Designing a nanobody against the putative HNH nuclease YajD

The target is YajD, a putative HNH nuclease from Clostridium tagluense, and the chain used here may be one domain of the protein.

Target sequence: MDTKELVQWLSKLMQSNQLVKFYKHPVWRELRADMLEKQNNECQLCKANGLFEAATVGHHVQTVRQHPELALTKSNILCVCGECHYQIHHTIKYKKQLNEEKW

The binder is a 123-residue nanobody, which starts as: QVQLQESGGGLVQAGGSLRLTCALSERNLNNRAVGWFRQPPGKEREFVASLIWAVDFPHYTDSVKGRFTISRDNAENTLYLQMNSLKTEDTAVYYCAAGGVLALFNGDLFDYWGQGTQVTVSS

Backbone model:
Amino acid sequence: MDTKELVQWLSKLMQSNQLVKFYKHPVWRELRADMLEKQNNECQLCKANGLFEAATVGHHVQTVRQHPELALTKSNILCVCGECHYQIHHTIKYKKQLNEEKW
Amino acid sequence: QVQLQESGGGLVQAGGSLRLTCALSERNLNNRAVGWFRQPPGKEREFVASLIWAVDFPHYTDSVKGRFTISRDNAENTLYLQMNSLKTEDTAVYYCAAGGVLALFNGDLFDYWGQGTQVTVSS
């Protein structure tokens, strides 16, 4: 899927409040699995603190809502554990993204 | 407590380059997000770029993508901002900042700040 198609698709999903369809789509699920493997299936925030936790979420550092063109960009995907993912959204205004990224 | 000291600011013509340097006093920065902010004249301080020290995972505001590069030297505990293709809009006081890793996702969580260095881009 090229960037123009991606932005058009995500814009439509956001206008209809259906962004969950992106997170359930194979194009995202396959990239998420690839990024988990490339990041050794470990939480990168725990790793930065000298700890090991298994990653369960591919977090978009630049949000899909603000940067749909980066939704499938590998360098924008930070693999994190559930607790770190919760803390990110607890300390910021991305609470809706937290529920969507749990896929 | 992290102490931060910026250097490398100055006057440069549009289209030119500058490299900002930030020395950080903390011995182990692996649990830190570090970054650059700027305050243009008469405007609020705004995010420029940041990274997680341990994994070197950089992020940029849209207006500097492709022109600025954030990097760090782990051996020297030094953060850099390479600024290329400078525009008059880049004129600002530039600040180095540090916080816990969650600061990457919430700029309000940068707890430690340098004094700032002036960058002036002339036309």

Residues are numbered sequentially along each chain, not by an antibody scheme. The site combines helical target residues, including Leu45, Ala48, Ile88 and Thr91, with His59, Ile77 and Leu78 on strands and Val61 in a loop. The nanobody meets it with its three binding loops: CDR1 near the target's Ala48 and Asn49, CDR2 reaching across to Val61 and Leu78, and CDR3 spanning Leu45 to Thr91. All structures here are computed, and every verdict on binding comes from a prediction of the interface, not a measurement.

What happens when the binder's CDR3 takes the substitution Leu102Asn? The mutant comes out behind the starting design in the prediction. Leu102 rests against the target's Gln87 and Ile88, whereas with asparagine the model finds no reliable arrangement of the complex. The side chains are similar in size, so the likely cost is placing a polar amide, which prefers water, against the hydrocarbon of Ile88.

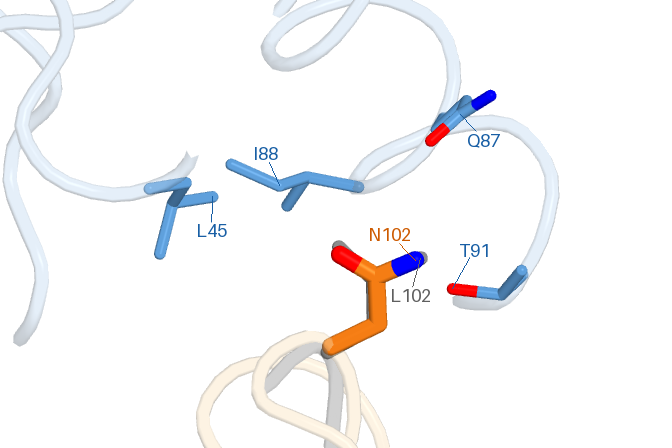
Leu102Asn laid onto the earlier pose near the target's Leu45, Gln87, Ile88 and Thr91, with the old side chain gray, the new one orange and target residues blue. Throughout, dashed lines are the polar contacts of just the one model drawn; the text goes by what most predictions agree on, which may be fewer bonds.

How does Asn31Ser fare in CDR1? It is predicted to be neutral and is not kept. Asn31 touches the target's Asn49 and forms a backbone-to-backbone hydrogen bond with Ala48. Serine keeps the touch but loses the bond, which suggests that this bond contributes little.

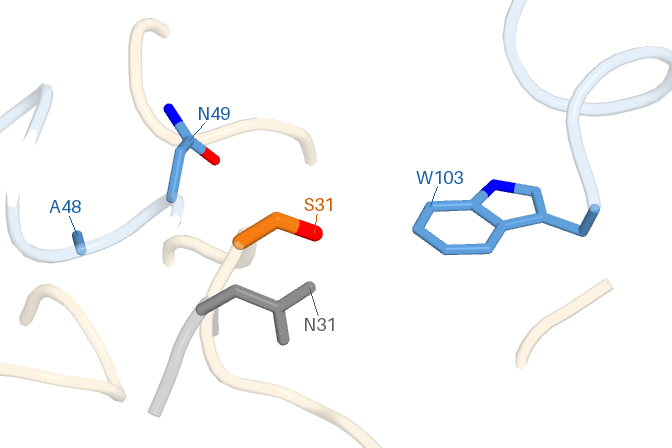
Asn31Ser beside the target's Ala48, Asn49 and Trp103.

What about Asn106Asp, in CDR3? This substitution is predicted to diminish binding. Asn106 lies against the target's Thr91 and hydrogen-bonds to its backbone, while the mutant cannot be placed with confidence. Aspartate has nearly the same shape, but it carries a charge and cannot donate a hydrogen bond to a backbone carbonyl. Either difference could matter.

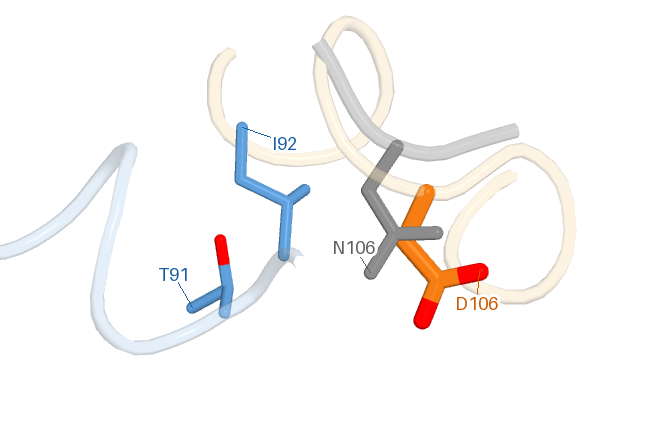
Asn106Asp laid onto the earlier pose near the target's Thr91 and Ile92.

What does Leu104Phe do in the same loop? It is predicted to boost binding greatly, and this mutant becomes the best design so far. Leu104 has no consistent contact with the target, but the phenylalanine ring settles on Val61, plausibly burying hydrophobic surface that leucine cannot cover. Other contacts shift too: the binder's Val55 now meets the target's Lys47, while the binder's Val101 loosens from Leu45 and its Phe105 leaves Val61. The gain may therefore reflect a reseated interface as well as the ring itself.

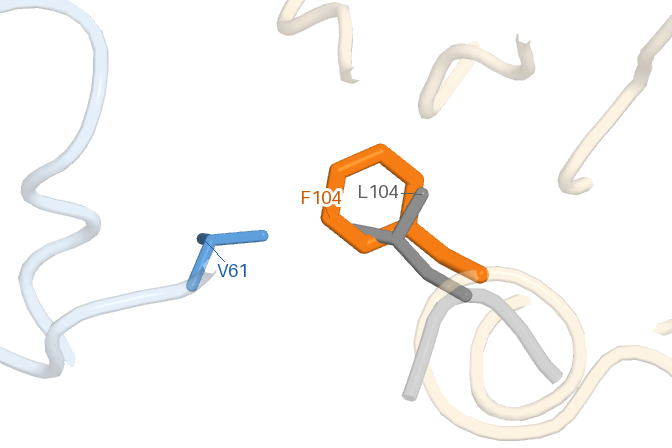
Leu104Phe with the target's Val61.

With Phe104 carried forward, what is the effect of Phe105Arg next door? The mutant is far less likely to bind, by the model. Phe105 nestles among the target's Leu45, Leu78 and Ile88, and with arginine no dependable pose emerges. That hydrophobic cluster presumably suits a ring and offers little to compensate a buried positive charge.

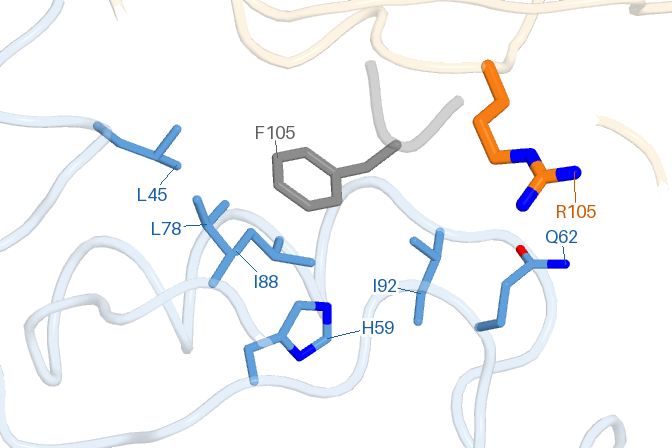
Phe105Arg laid onto the earlier pose among the target's Leu45, His59, Leu78 and Ile88.

Where does Ile52Tyr, in CDR2, leave the design? It comes out far behind in the prediction. Ile52 only grazes the target's Leu45, Ala48 and Leu78, yet tyrosine leaves the complex without a convincing arrangement. A light contact need not mean spare room: the larger, hydroxyl-tipped ring may crowd the target or the neighboring binder loops.

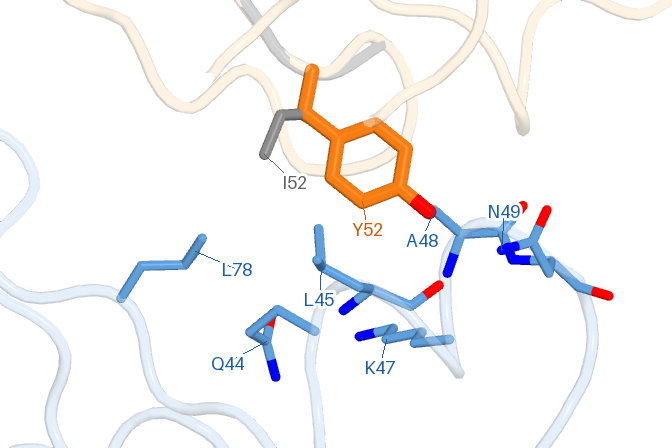
Ile52Tyr laid onto the earlier pose near the target's Leu45, Ala48 and Leu78.

How does the design respond to Phe104Val? The substitution is predicted to be strongly deleterious. The ring's contact with the target's Val61 gives way to an uncertain pose. Valine is hydrophobic, but so is the original leucine, and both fall well short of phenylalanine, so reach or ring shape seems to be required as well.

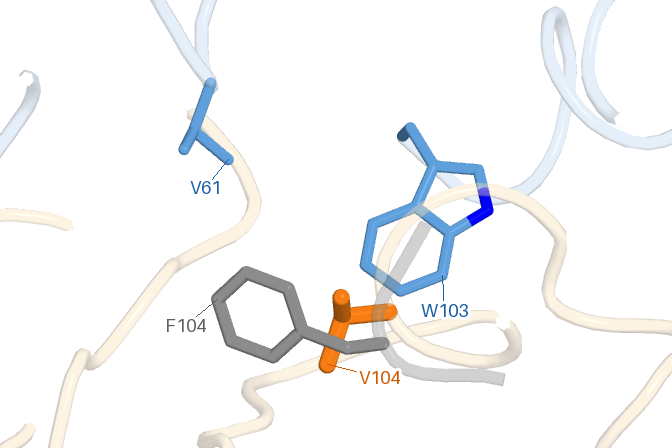
Phe104Val with the target's Val61 and Trp103.

And Val101Ala, also in CDR3? This mutant falls far behind the best design so far in the prediction. Val101 brushes the target's Leu45, Ala48 and Asn49, while alanine makes no lasting contact. The drop is large for such light contacts, so valine may be filling space against this helix or supporting its own loop.

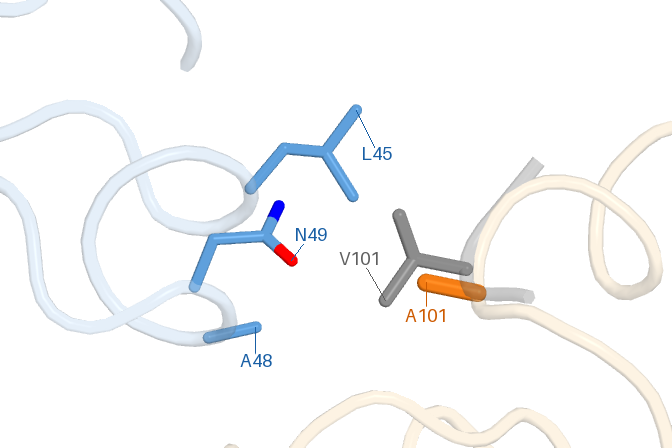
Val101Ala near the target's Leu45, Ala48 and Asn49.

What comes of Asn106Thr? It is predicted to diminish binding. In the best design so far, Asn106 sits against the target's Thr91, although the earlier hydrogen bond is not evident. Threonine only skims Thr91 and Lys95. It is polar and neutral like asparagine, but its shorter, branched shape apparently fits less well.

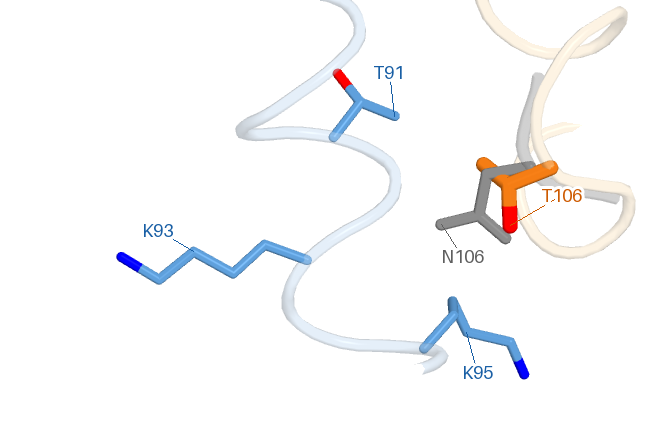
Asn106Thr near the target's Thr91, Lys93 and Lys95.

How does Asn106Asp behave now that Phe104 is present? Once again the mutant is less likely to bind, by the model. This time aspartate lies against the target's Thr91 just as asparagine does, so the contacts do not explain the loss. No salt bridge appears with the nearby target lysines, and the results together suggest a preference for the neutral amide.

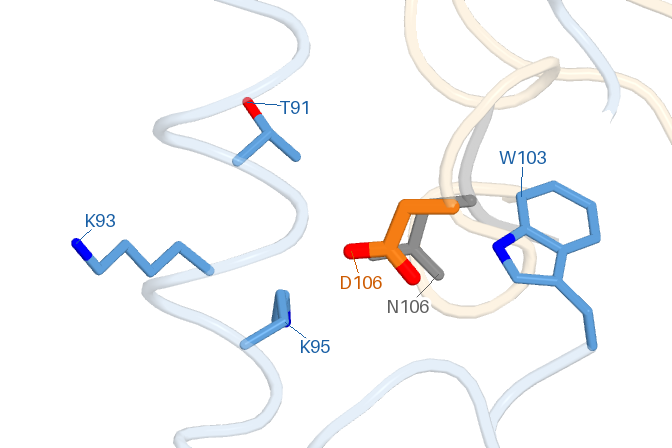
Asn106Asp near the target's Thr91, Lys93, Lys95 and Trp103.

What follows from Phe104Ser? It is predicted to diminish binding sharply. Where phenylalanine covers the target's Val61, serine yields no trustworthy pose. Being small and polar, it probably offers neither the reach nor the hydrophobic surface that this contact needs.

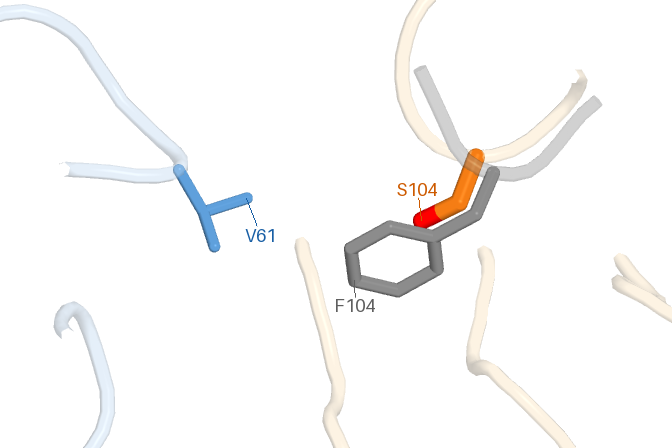
Phe104Ser with the target's Val61.

Back in CDR2, what does Phe57Ile do? The mutant comes out far behind in the prediction. Phe57 lies across the target's Val61, Ile77 and Leu78, and with isoleucine the model cannot settle on a complex. A compact, branched side chain likely cannot span this patch as a flat ring does.

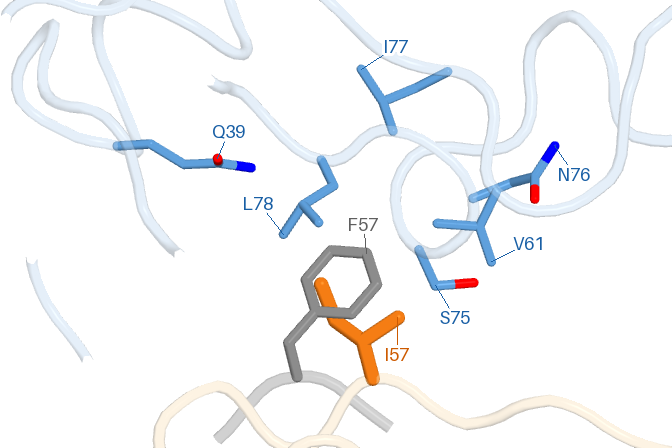
Phe57Ile by the target's Val61, Ile77 and Leu78.

What about Phe57Tyr, which adds a hydroxyl to the ring? This too is predicted to be strongly deleterious. The packing against the target's Val61, Ile77 and Leu78 again gives way to an unreliable pose. Aromatic character alone is not enough, perhaps because the hydroxyl lacks room or would be buried without a partner.

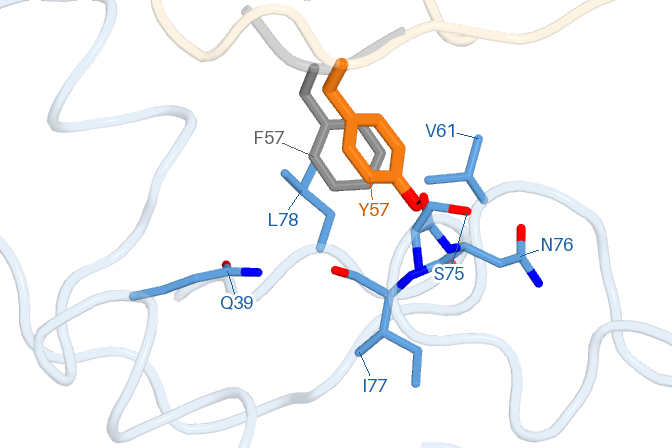
Phe57Tyr by the target's Val61, Ser75, Asn76, Ile77 and Leu78.

How does the binder's His59Ser, in the same loop, compare? Predicted binding is about unchanged, and the histidine stays. It leans on the target's Val61, whereas serine makes only glancing contact with Val61 and Gln62. The binder's Phe57 and Phe104 already touch Val61 in the best design so far, which may make the histidine dispensable.

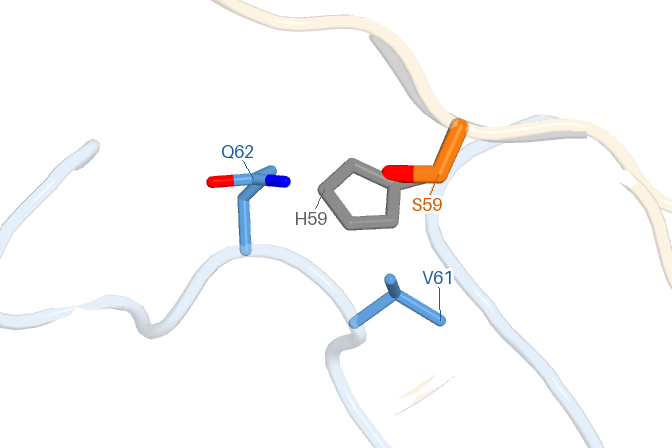
The binder's His59Ser near the target's Val61 and Gln62.

What is the effect of Val101Leu in CDR3? The mutant comes out ahead in the prediction and, with Phe104 retained, becomes the best design so far. Valine's faint contacts with the target's Leu45, Ala48 and Asn49 become firm packing of leucine against Leu45 and Ala48. The order of alanine, then valine, then leucine suggests a hydrophobic gap that the longer side chain fills better.

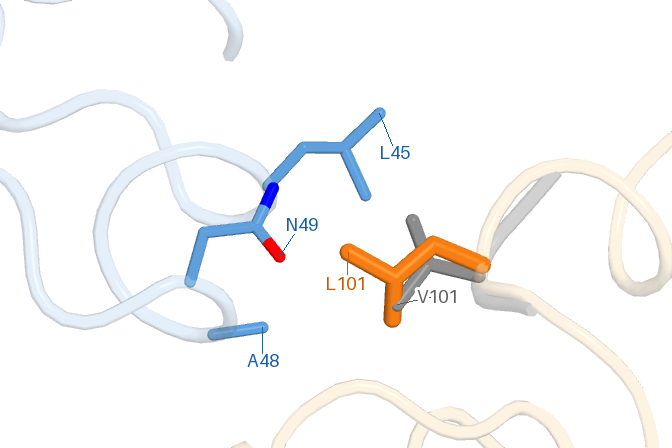
Val101Leu near the target's Leu45, Ala48 and Asn49.

On this new background, how does Phe57His fare? It is far less likely to bind, by the model. Histidine keeps contact with the target's Leu78 and gains a hydrogen bond to the backbone of Ser75, but gives up Val61 and Ile77. The new bond apparently cannot repay the lost packing. Along with isoleucine and tyrosine, this points to a need for a broad, wholly nonpolar ring.

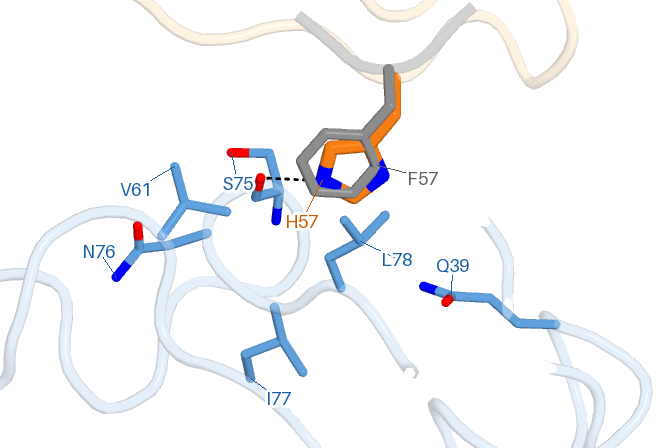
Phe57His by the target's Val61, Ser75, Ile77 and Leu78.

What happens with Phe105Leu in CDR3? The substitution is predicted to diminish binding severely. Phe105 here touches the target's Leu45, His59, Leu78 and Ile88, while the leucine mutant has no well-defined pose. Leucine adds no charge, so arginine's earlier result is probably about more than charge: the pocket seems to need the ring's size and shape.

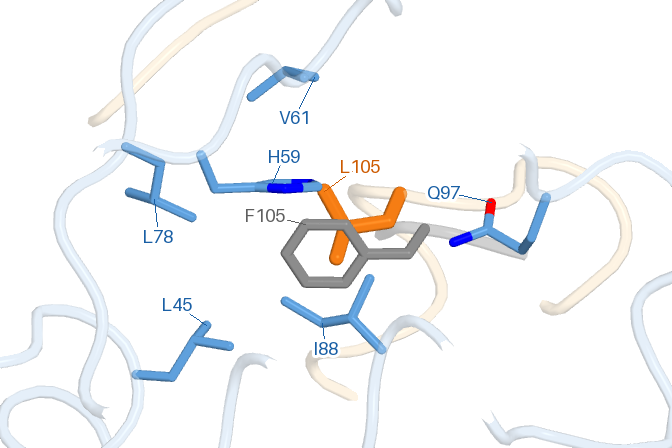
Phe105Leu among the target's Leu45, His59, Leu78 and Ile88.

The best design overall is Val101Leu + Leu104Phe, which comes out far ahead of the start in the prediction and has a confidently modelled interface.

Final sequence: QVQLQESGGGLVQAGGSLRLTCALSERNLNNRAVGWFRQPPGKEREFVASLIWAVDFPHYTDSVKGRFTISRDNAENTLYLQMNSLKTEDTAVYYCAAGGLLAFFNGDLFDYWGQGTQVTVSS

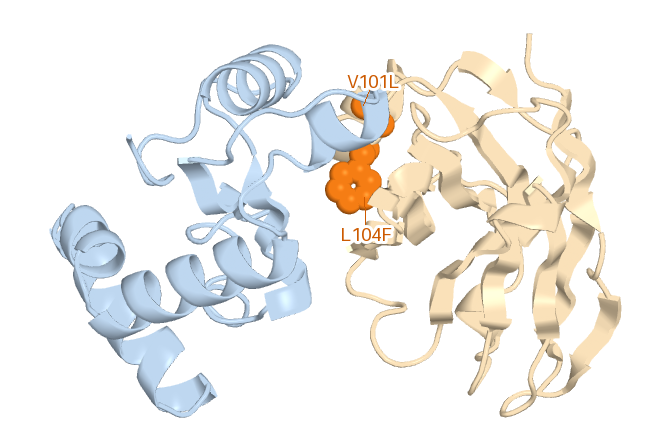
The whole final complex, with the target pale blue, the binder pale orange and the side chains that differ from the start as orange spheres.

For this target, the predictions favor closely fitted hydrophobic side chains, above all phenylalanines. The binder's Phe57 spans the target's Val61, Ile77 and Leu78, its Phe104 covers Val61, and its Phe105 sits among Leu45, His59, Leu78 and Ile88. Every alternative tried at these positions is predicted to be far weaker. Binder position 101 does best with leucine against the target's Leu45 and Ala48, and position 102 prefers leucine to asparagine near Gln87.

Among polar residues, the predictions favor asparagine at binder position 106, which in the final model again hydrogen-bonds to the backbone of the target's Thr91. The binder's Asp108 also forms a salt bridge with the target's Lys93, though no mutant tests its worth. Binder positions 31 and 59 each tolerate serine.

The predictions discourage shrinking the binder's hydrophobic anchors, giving them a charge or polar group, replacing Ile52 with bulky tyrosine, or trading broad packing for a hydrogen bond. They favor extending nonpolar contact where there is room, as at binder positions 101 and 104, while keeping the rings that already fit.